Tuning an antibody against ThiS

The target is ThiS, a small sulfur-carrier protein of thiamine biosynthesis, here from candidate division MSBL1. The site spans strands and adjoining loops, with a mix of hydrophobic, charged and small residues. The binder is an antibody Fv.

Target sequence: MSGMEIEVQVIGDRSPEVPELPPEPLIEDLLEKLDKNREMVVVKRNEKIIPEEEALEDGDKITIIPIASGG

Starting design: VH: EVQLVESGGGVVQPGRSLRLSCAASGFTFSLFIMHWVRQAPGKGPEWVAVIGTRGKDTHSADSVKGRFTISRDNSFNTLYLQMNSLGPEDTAVYYCARHEFVVDEDDDDSLGLFWGQGTLVTVSS VL: QSVLTQPPSVSGAPGQRVTISCTGSSSDLGDGDNVHWYQQLPGRAPKLLIFDNNQRPSGVPDRFSGSKSGTSASLAITGLQTEDEAYYYCQSIGYGPPPLVFGGGTKVTVL

Residues are numbered sequentially along each chain, not by an antibody scheme. Every structure and binding effect described here is predicted by computation, and none was measured in a laboratory.

What does heavy-chain L31I do in CDR-H1? The starting design has no reliable placement on the target, so the leucine's partners are unknown. The variant is predicted to bind worse and is dropped. Its placement is also uncertain, leaving no contacts to explain the result.

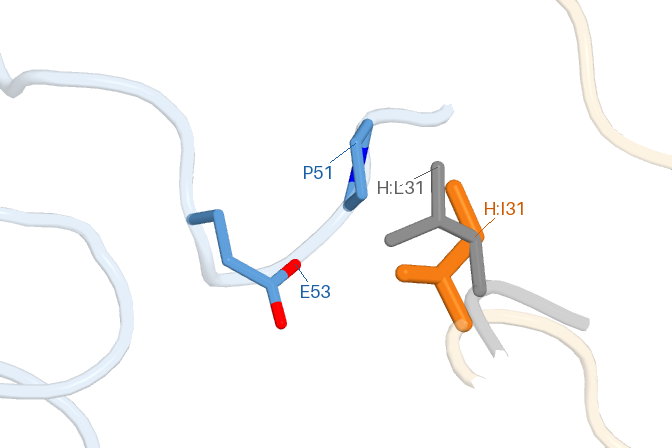
Heavy-chain L31I near target Pro51 and Glu53, with the old binder laid onto the new pose, the old side chain gray, the new one orange and target residues blue. Only one of the repeated predictions is pictured each time, with dashes for its possible hydrogen bonds; the discussion ignores those that don't recur across predictions.

How does heavy-chain H99Y fare in CDR-H3? The histidine likewise has no contacts that can be trusted. This mutation is predicted to be helpful and is kept. Tyr99 rests against target Ile67, suggesting that the larger ring gives the loop a hydrophobic foothold.

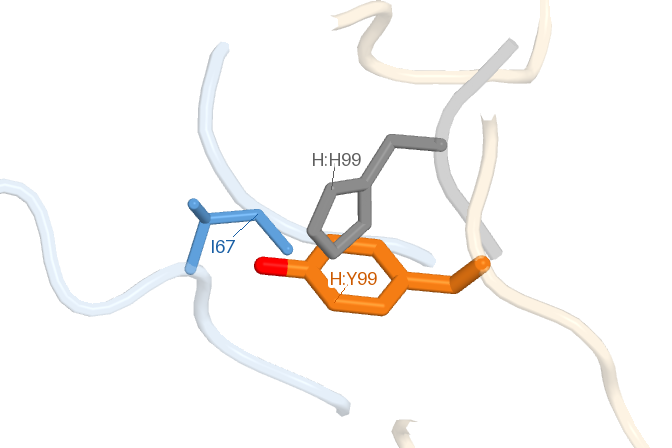
Heavy-chain H99Y with target Ile67.

What follows from heavy-chain V103K + light-chain P99V? Val103 in CDR-H3 lies against target Glu47, while Pro99 in CDR-L3 grazes target Ala68. The pair is predicted to be harmless but no help, and is not kept. Light-chain Val99 meets target Ile67, and the backbone of light-chain Tyr95 hydrogen-bonds to target Ser69. The lysine finds no lasting partner, so gains and losses may cancel.

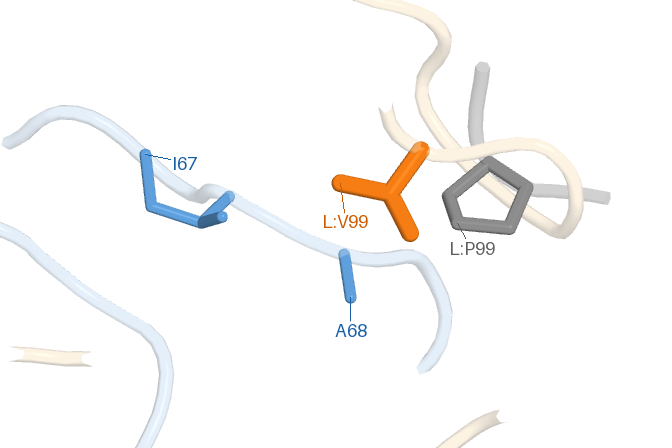
Light-chain P99V with target Ile67 and Ala68.

What about heavy-chain I33P + light-chain I93N? Ile33 in CDR-H1 contacts target Met40, Val41 and Ile67, and Ile93 in CDR-L3 just reaches target Ala68. The variant is predicted to bind far better and becomes the best design so far. Pro33 keeps target Met40 and Ile67, while Asn93 has no consistent contact at this stage. The contacts do not explain so large a gain. Loop shape may be involved, but neither mutation can be credited alone.

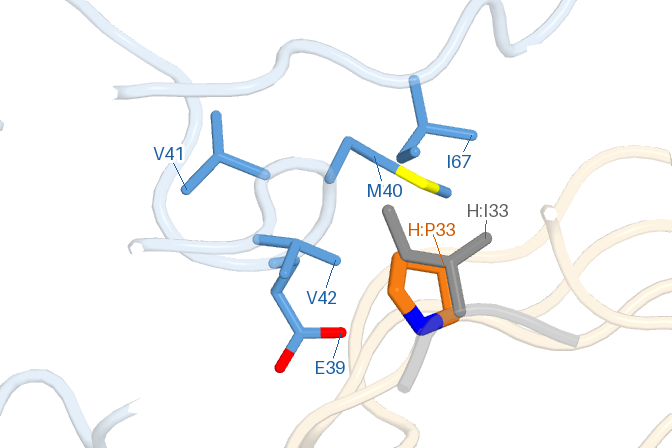
Heavy-chain I33P with target Met40, Val41, Ile67 and their neighbors.

What happens with heavy-chain P33I + Y99H, which restores two starting residues? Pro33 touches target Met40 and Ile67, and Tyr99 also touches Ile67. The result is a far poorer predicted binder, so proline and tyrosine stay. The variant has no reliable placement, which shows that light-chain Asn93 alone is not enough to settle the modelled complex.

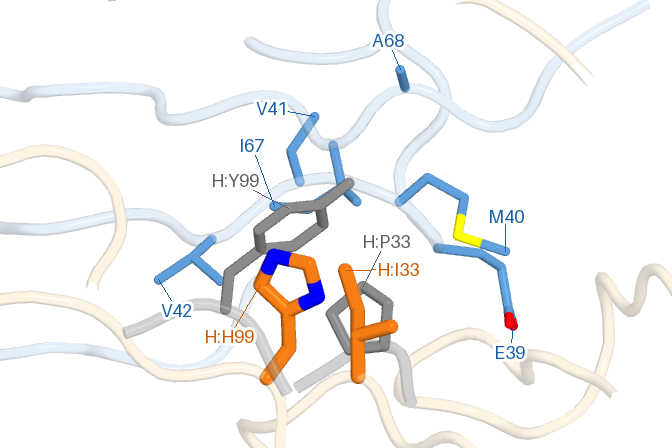
Heavy-chain P33I + Y99H with target Glu39 through Val42, Ile67 and Ala68.

Does heavy-chain V103M make a difference? In the best design so far, Val103 only brushes target Lys44 and Glu47. Predicted binding is about the same, and valine stays. Methionine reaches target Ile49, but this extra hydrophobic contact apparently adds little.

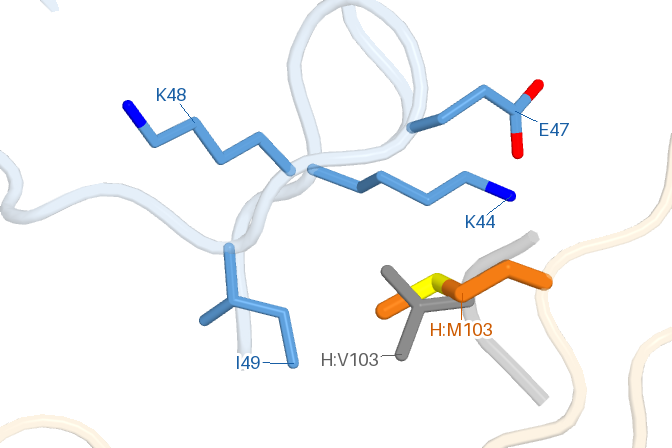
Heavy-chain V103M with target Lys44, Glu47, Lys48 and Ile49.

How does the complex respond to heavy-chain H59N + D104R? His59 in CDR-H2 skims target Met40, and Asp104 in CDR-H3 skims target Glu47. The pair is predicted to be neutral and is set aside. Asn59 hydrogen-bonds to the backbone of target Ser69 and Gly70, while Arg104 holds no contact. The new bonds may merely replace bonds to water.

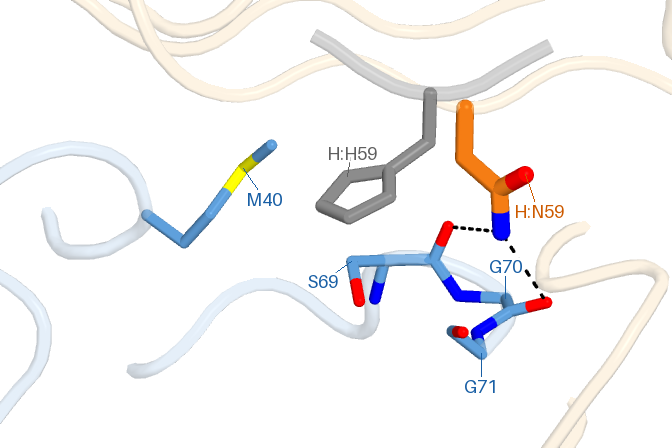
Heavy-chain H59N with target Met40, Ser69, Gly70 and Gly71.

What is the effect of heavy-chain D109A in CDR-H3? Asp109 lies against target Ile11 and Ile65 and forms a salt bridge with target Lys44. The mutation is predicted to be harmless, though with no gain it is not adopted. Alanine retains only the Ile65 contact. The salt bridge seems dispensable, perhaps because its attraction only just repays the cost of drawing two charges out of water.

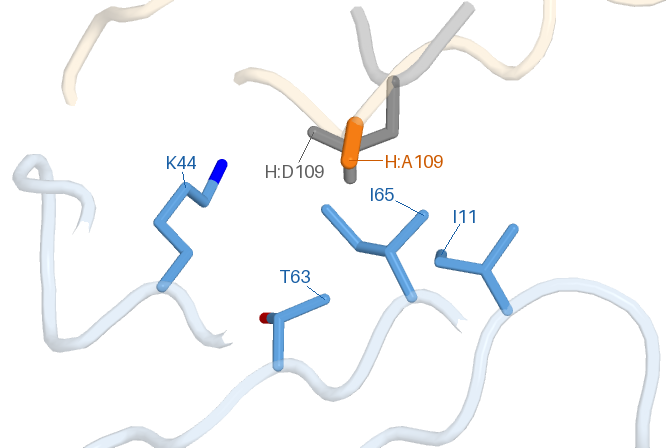
Heavy-chain D109A with target Ile11, Lys44, Thr63 and Ile65.

Where does heavy-chain I51Y lead? Ile51 in CDR-H2 makes only glancing contact with target Met40. The change is predicted to destabilize the complex and is discarded. Tyrosine touches Met40 just as lightly, and heavy-chain Tyr99 gains contact with target Ile65. These contacts do not account for the loss, which may reflect a bulky ring fitting poorly within the antibody.

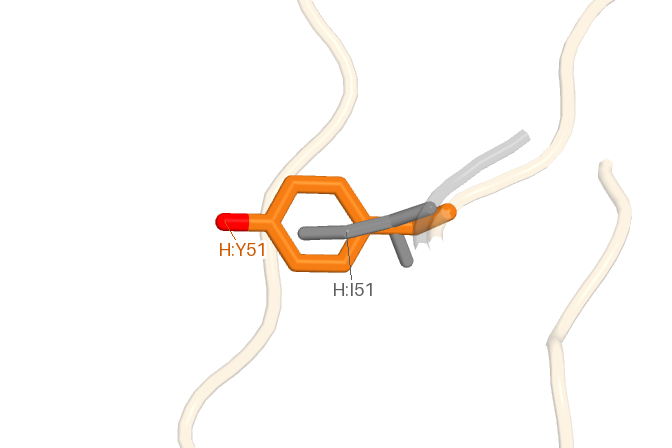
Heavy-chain I51Y, with no target residue close enough to be drawn.

What does heavy-chain L111M bring to CDR-H3? Leu111 sits against target Ile65. The mutation is predicted to stabilize the complex and is carried forward. Met111 instead touches target Ile11, Pro66, Ile67 and Ala68. Elsewhere in the heavy chain, Pro33 gains target Val41, Val50 gains target Ile67, and Tyr99 gains target Ile65. The flexible, unbranched side chain probably follows this hydrophobic surface more closely and lets its neighbors settle in.

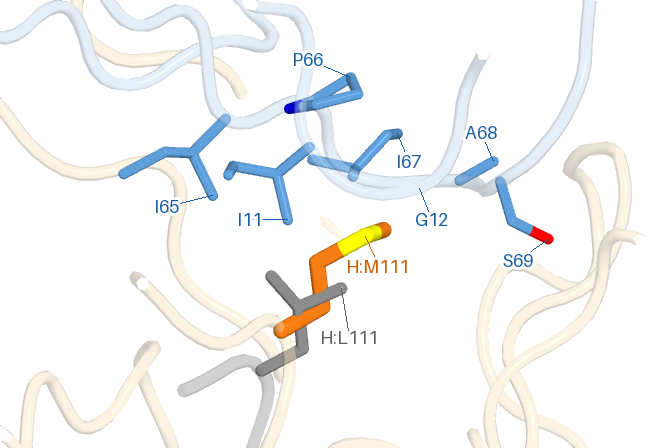
Heavy-chain L111M with target Ile11, Gly12 and Ile65 through Ser69.

How does light-chain N93S turn out? In the best design so far, Asn93 now rests on target Ala68, and its backbone hydrogen-bonds to target Ser69. The variant is predicted to bind far worse, so asparagine stays. Serine holds neither contact, and heavy-chain Val50 and Met111 both lose target Ile67. New contacts elsewhere with target Met40 and Gly12 evidently do not compensate. Since serine has the same backbone atoms, the asparagine side chain probably helps to position the loop.

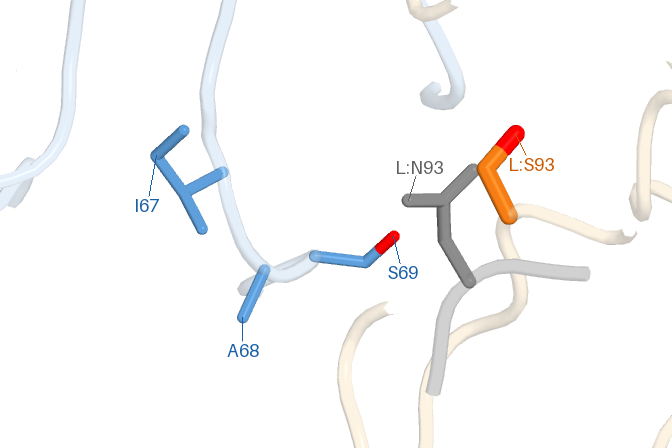
Light-chain N93S with target Ile67, Ala68 and Ser69.

What comes of heavy-chain T58L + light-chain P99D? Thr58 in CDR-H2 lightly touches target Met40, and Pro99 now lies against target Ile67. Together the mutations are predicted to be harmful, and neither is kept. Both new residues lack a lasting contact, and the heavy chain loses packing against target Val41, Val42 and Ile67, although other contacts form with target Met40 and Ala68. A charge beside hydrophobic Ile67 is a plausible cause, but this round cannot separate the two mutations.

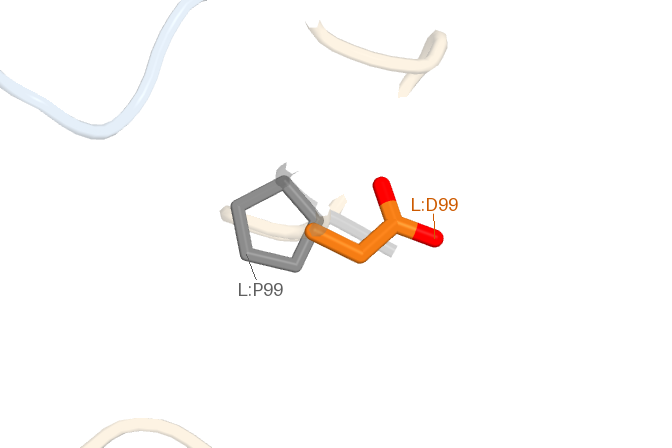
Light-chain P99D, with the old binder laid onto the new pose and no target residue close enough to be drawn.

And light-chain N93K? It replaces the asparagine that contacts target Ala68 and Ser69 with a long, positively charged residue. This is a far poorer predicted binder and is rejected. Lysine makes no stable contact, heavy-chain Val50 loses target Ile67, and heavy-chain Tyr99 loses its hydrogen bond to that residue's backbone. With both a shorter and a longer polar side chain disfavored, the position seems to depend on asparagine's particular size and shape.

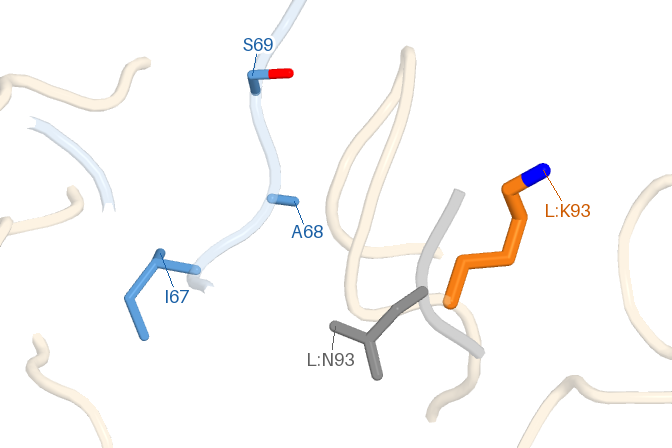
Light-chain N93K with target Ile67, Ala68 and Ser69.

What does light-chain G32L + N93I do? Gly32 in CDR-L1 grazes target Gly12, while Asn93, the partner of target Ala68 and Ser69, returns to its starting identity. The pair is predicted to bind worse and is dropped. Leu32 still only grazes Gly12, Ile93 has no firm contact, heavy-chain Val50 loses target Ile67, and heavy-chain Met111 loses target Ile67 and Ala68. This resembles the other replacements of Asn93, though the leucine may also contribute.

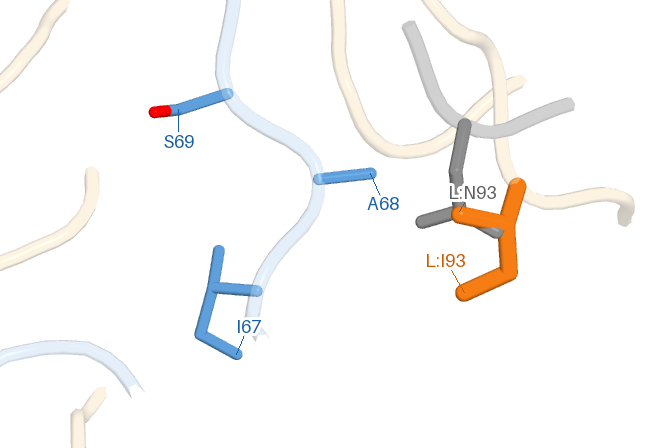
Light-chain N93I with target Ile67, Ala68 and Ser69.

How does CDR-H3 take heavy-chain S110V? Ser110 has only marginal contact with target Ile65. The mutation is predicted to destabilize the complex, so serine remains. Valine finds no partner, and heavy-chain Glu105 comes close to the like-charged target Glu47. Heavy-chain Phe32 loses target Val42, while target Ile67 loses its packing with heavy-chain Val50 and its backbone bond to heavy-chain Tyr99. A side chain that branches near the backbone may reshape the loop.

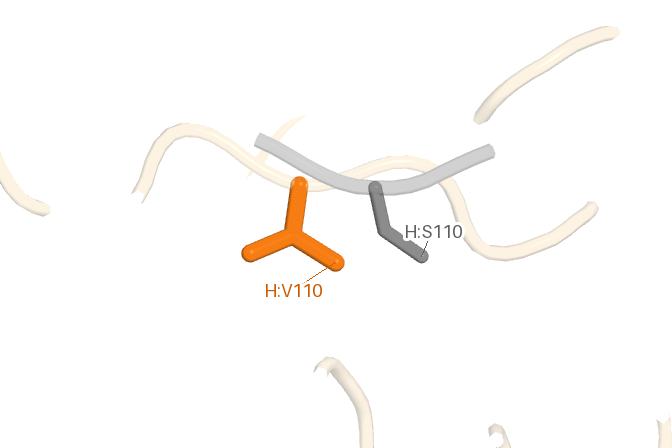
Heavy-chain S110V, with no target residue close enough to be drawn.

What happens with light-chain P99L? The proline sits against target Ile67. The variant is predicted to bind worse and is not kept. Leucine still touches Ile67, but the backbone-to-backbone hydrogen bond between light-chain Gly94 and target Ser69 disappears. Leucine may shift CDR-L3. Proline need not be the only option, since valine was tolerated in an earlier design alongside another mutation.

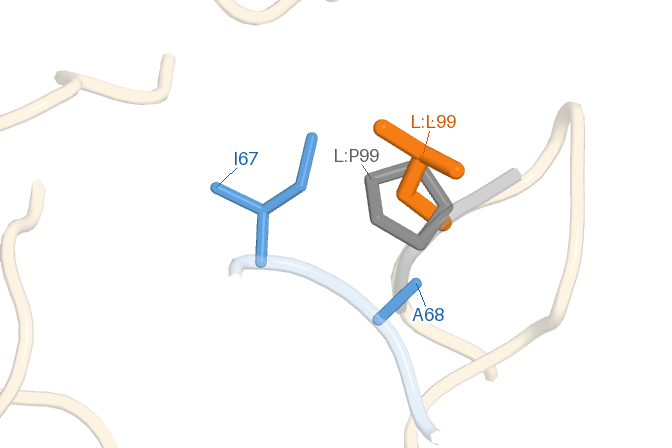
Light-chain P99L with target Ile67 and Ala68.

The best design overall carries heavy-chain I33P + H99Y + L111M and light-chain I93N. It is predicted to bind far better than the starting design, and its interface is modelled with confidence.

Final design: VH: EVQLVESGGGVVQPGRSLRLSCAASGFTFSLFPMHWVRQAPGKGPEWVAVIGTRGKDTHSADSVKGRFTISRDNSFNTLYLQMNSLGPEDTAVYYCARYEFVVDEDDDDSMGLFWGQGTLVTVSS VL: QSVLTQPPSVSGAPGQRVTISCTGSSSDLGDGDNVHWYQQLPGRAPKLLIFDNNQRPSGVPDRFSGSKSGTSASLAITGLQTEDEAYYYCQSNGYGPPPLVFGGGTKVTVL

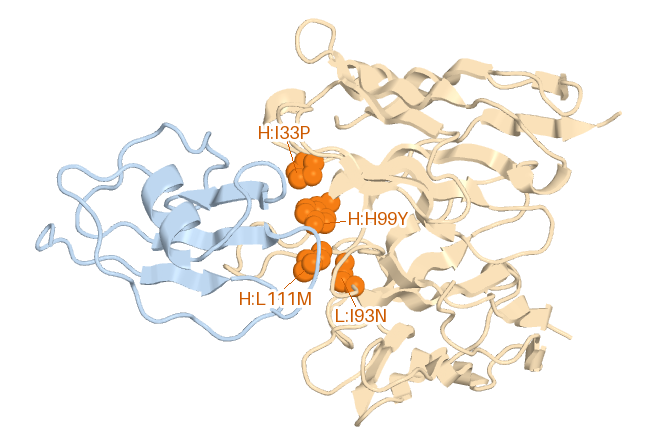
The whole final complex, with the target pale blue, the binder pale orange and the side chains that differ from the start shown as orange spheres.

The predictions favor a binder that surrounds target Ile67 with close-fitting hydrophobic groups. Heavy-chain position 99 suits tyrosine, which covers target Val42 and Ile65 through Ile67 while hydrogen-bonding to the backbone of Pro66 and Ile67. Heavy-chain position 111 does better with flexible methionine than with branched leucine. Compact nonpolar residues complete the cluster: heavy-chain Pro33 and Val50, and light-chain Pro99.

Beside this cluster, the predictions favor asparagine at light-chain position 93, in a loop whose backbone hydrogen-bonds to target Ser69. Elsewhere in the final model, heavy-chain Leu31 and Phe32 cover target Ile49, the CDR-H2 backbone bonds to target Glu39, and heavy-chain Arg54 forms salt bridges with target Glu52 and Glu53, although no round tests those bridges.

The changes to avoid, as predicted, are replacing light-chain Asn93, putting tyrosine at heavy-chain 51 or valine at heavy-chain 110, and putting leucine or possibly a negative charge at light-chain 99. Contacts near target Lys44 and Glu47 appear to matter less, so an added contact is worth little unless the fit around target Ile67, Ala68 and Ser69 is preserved.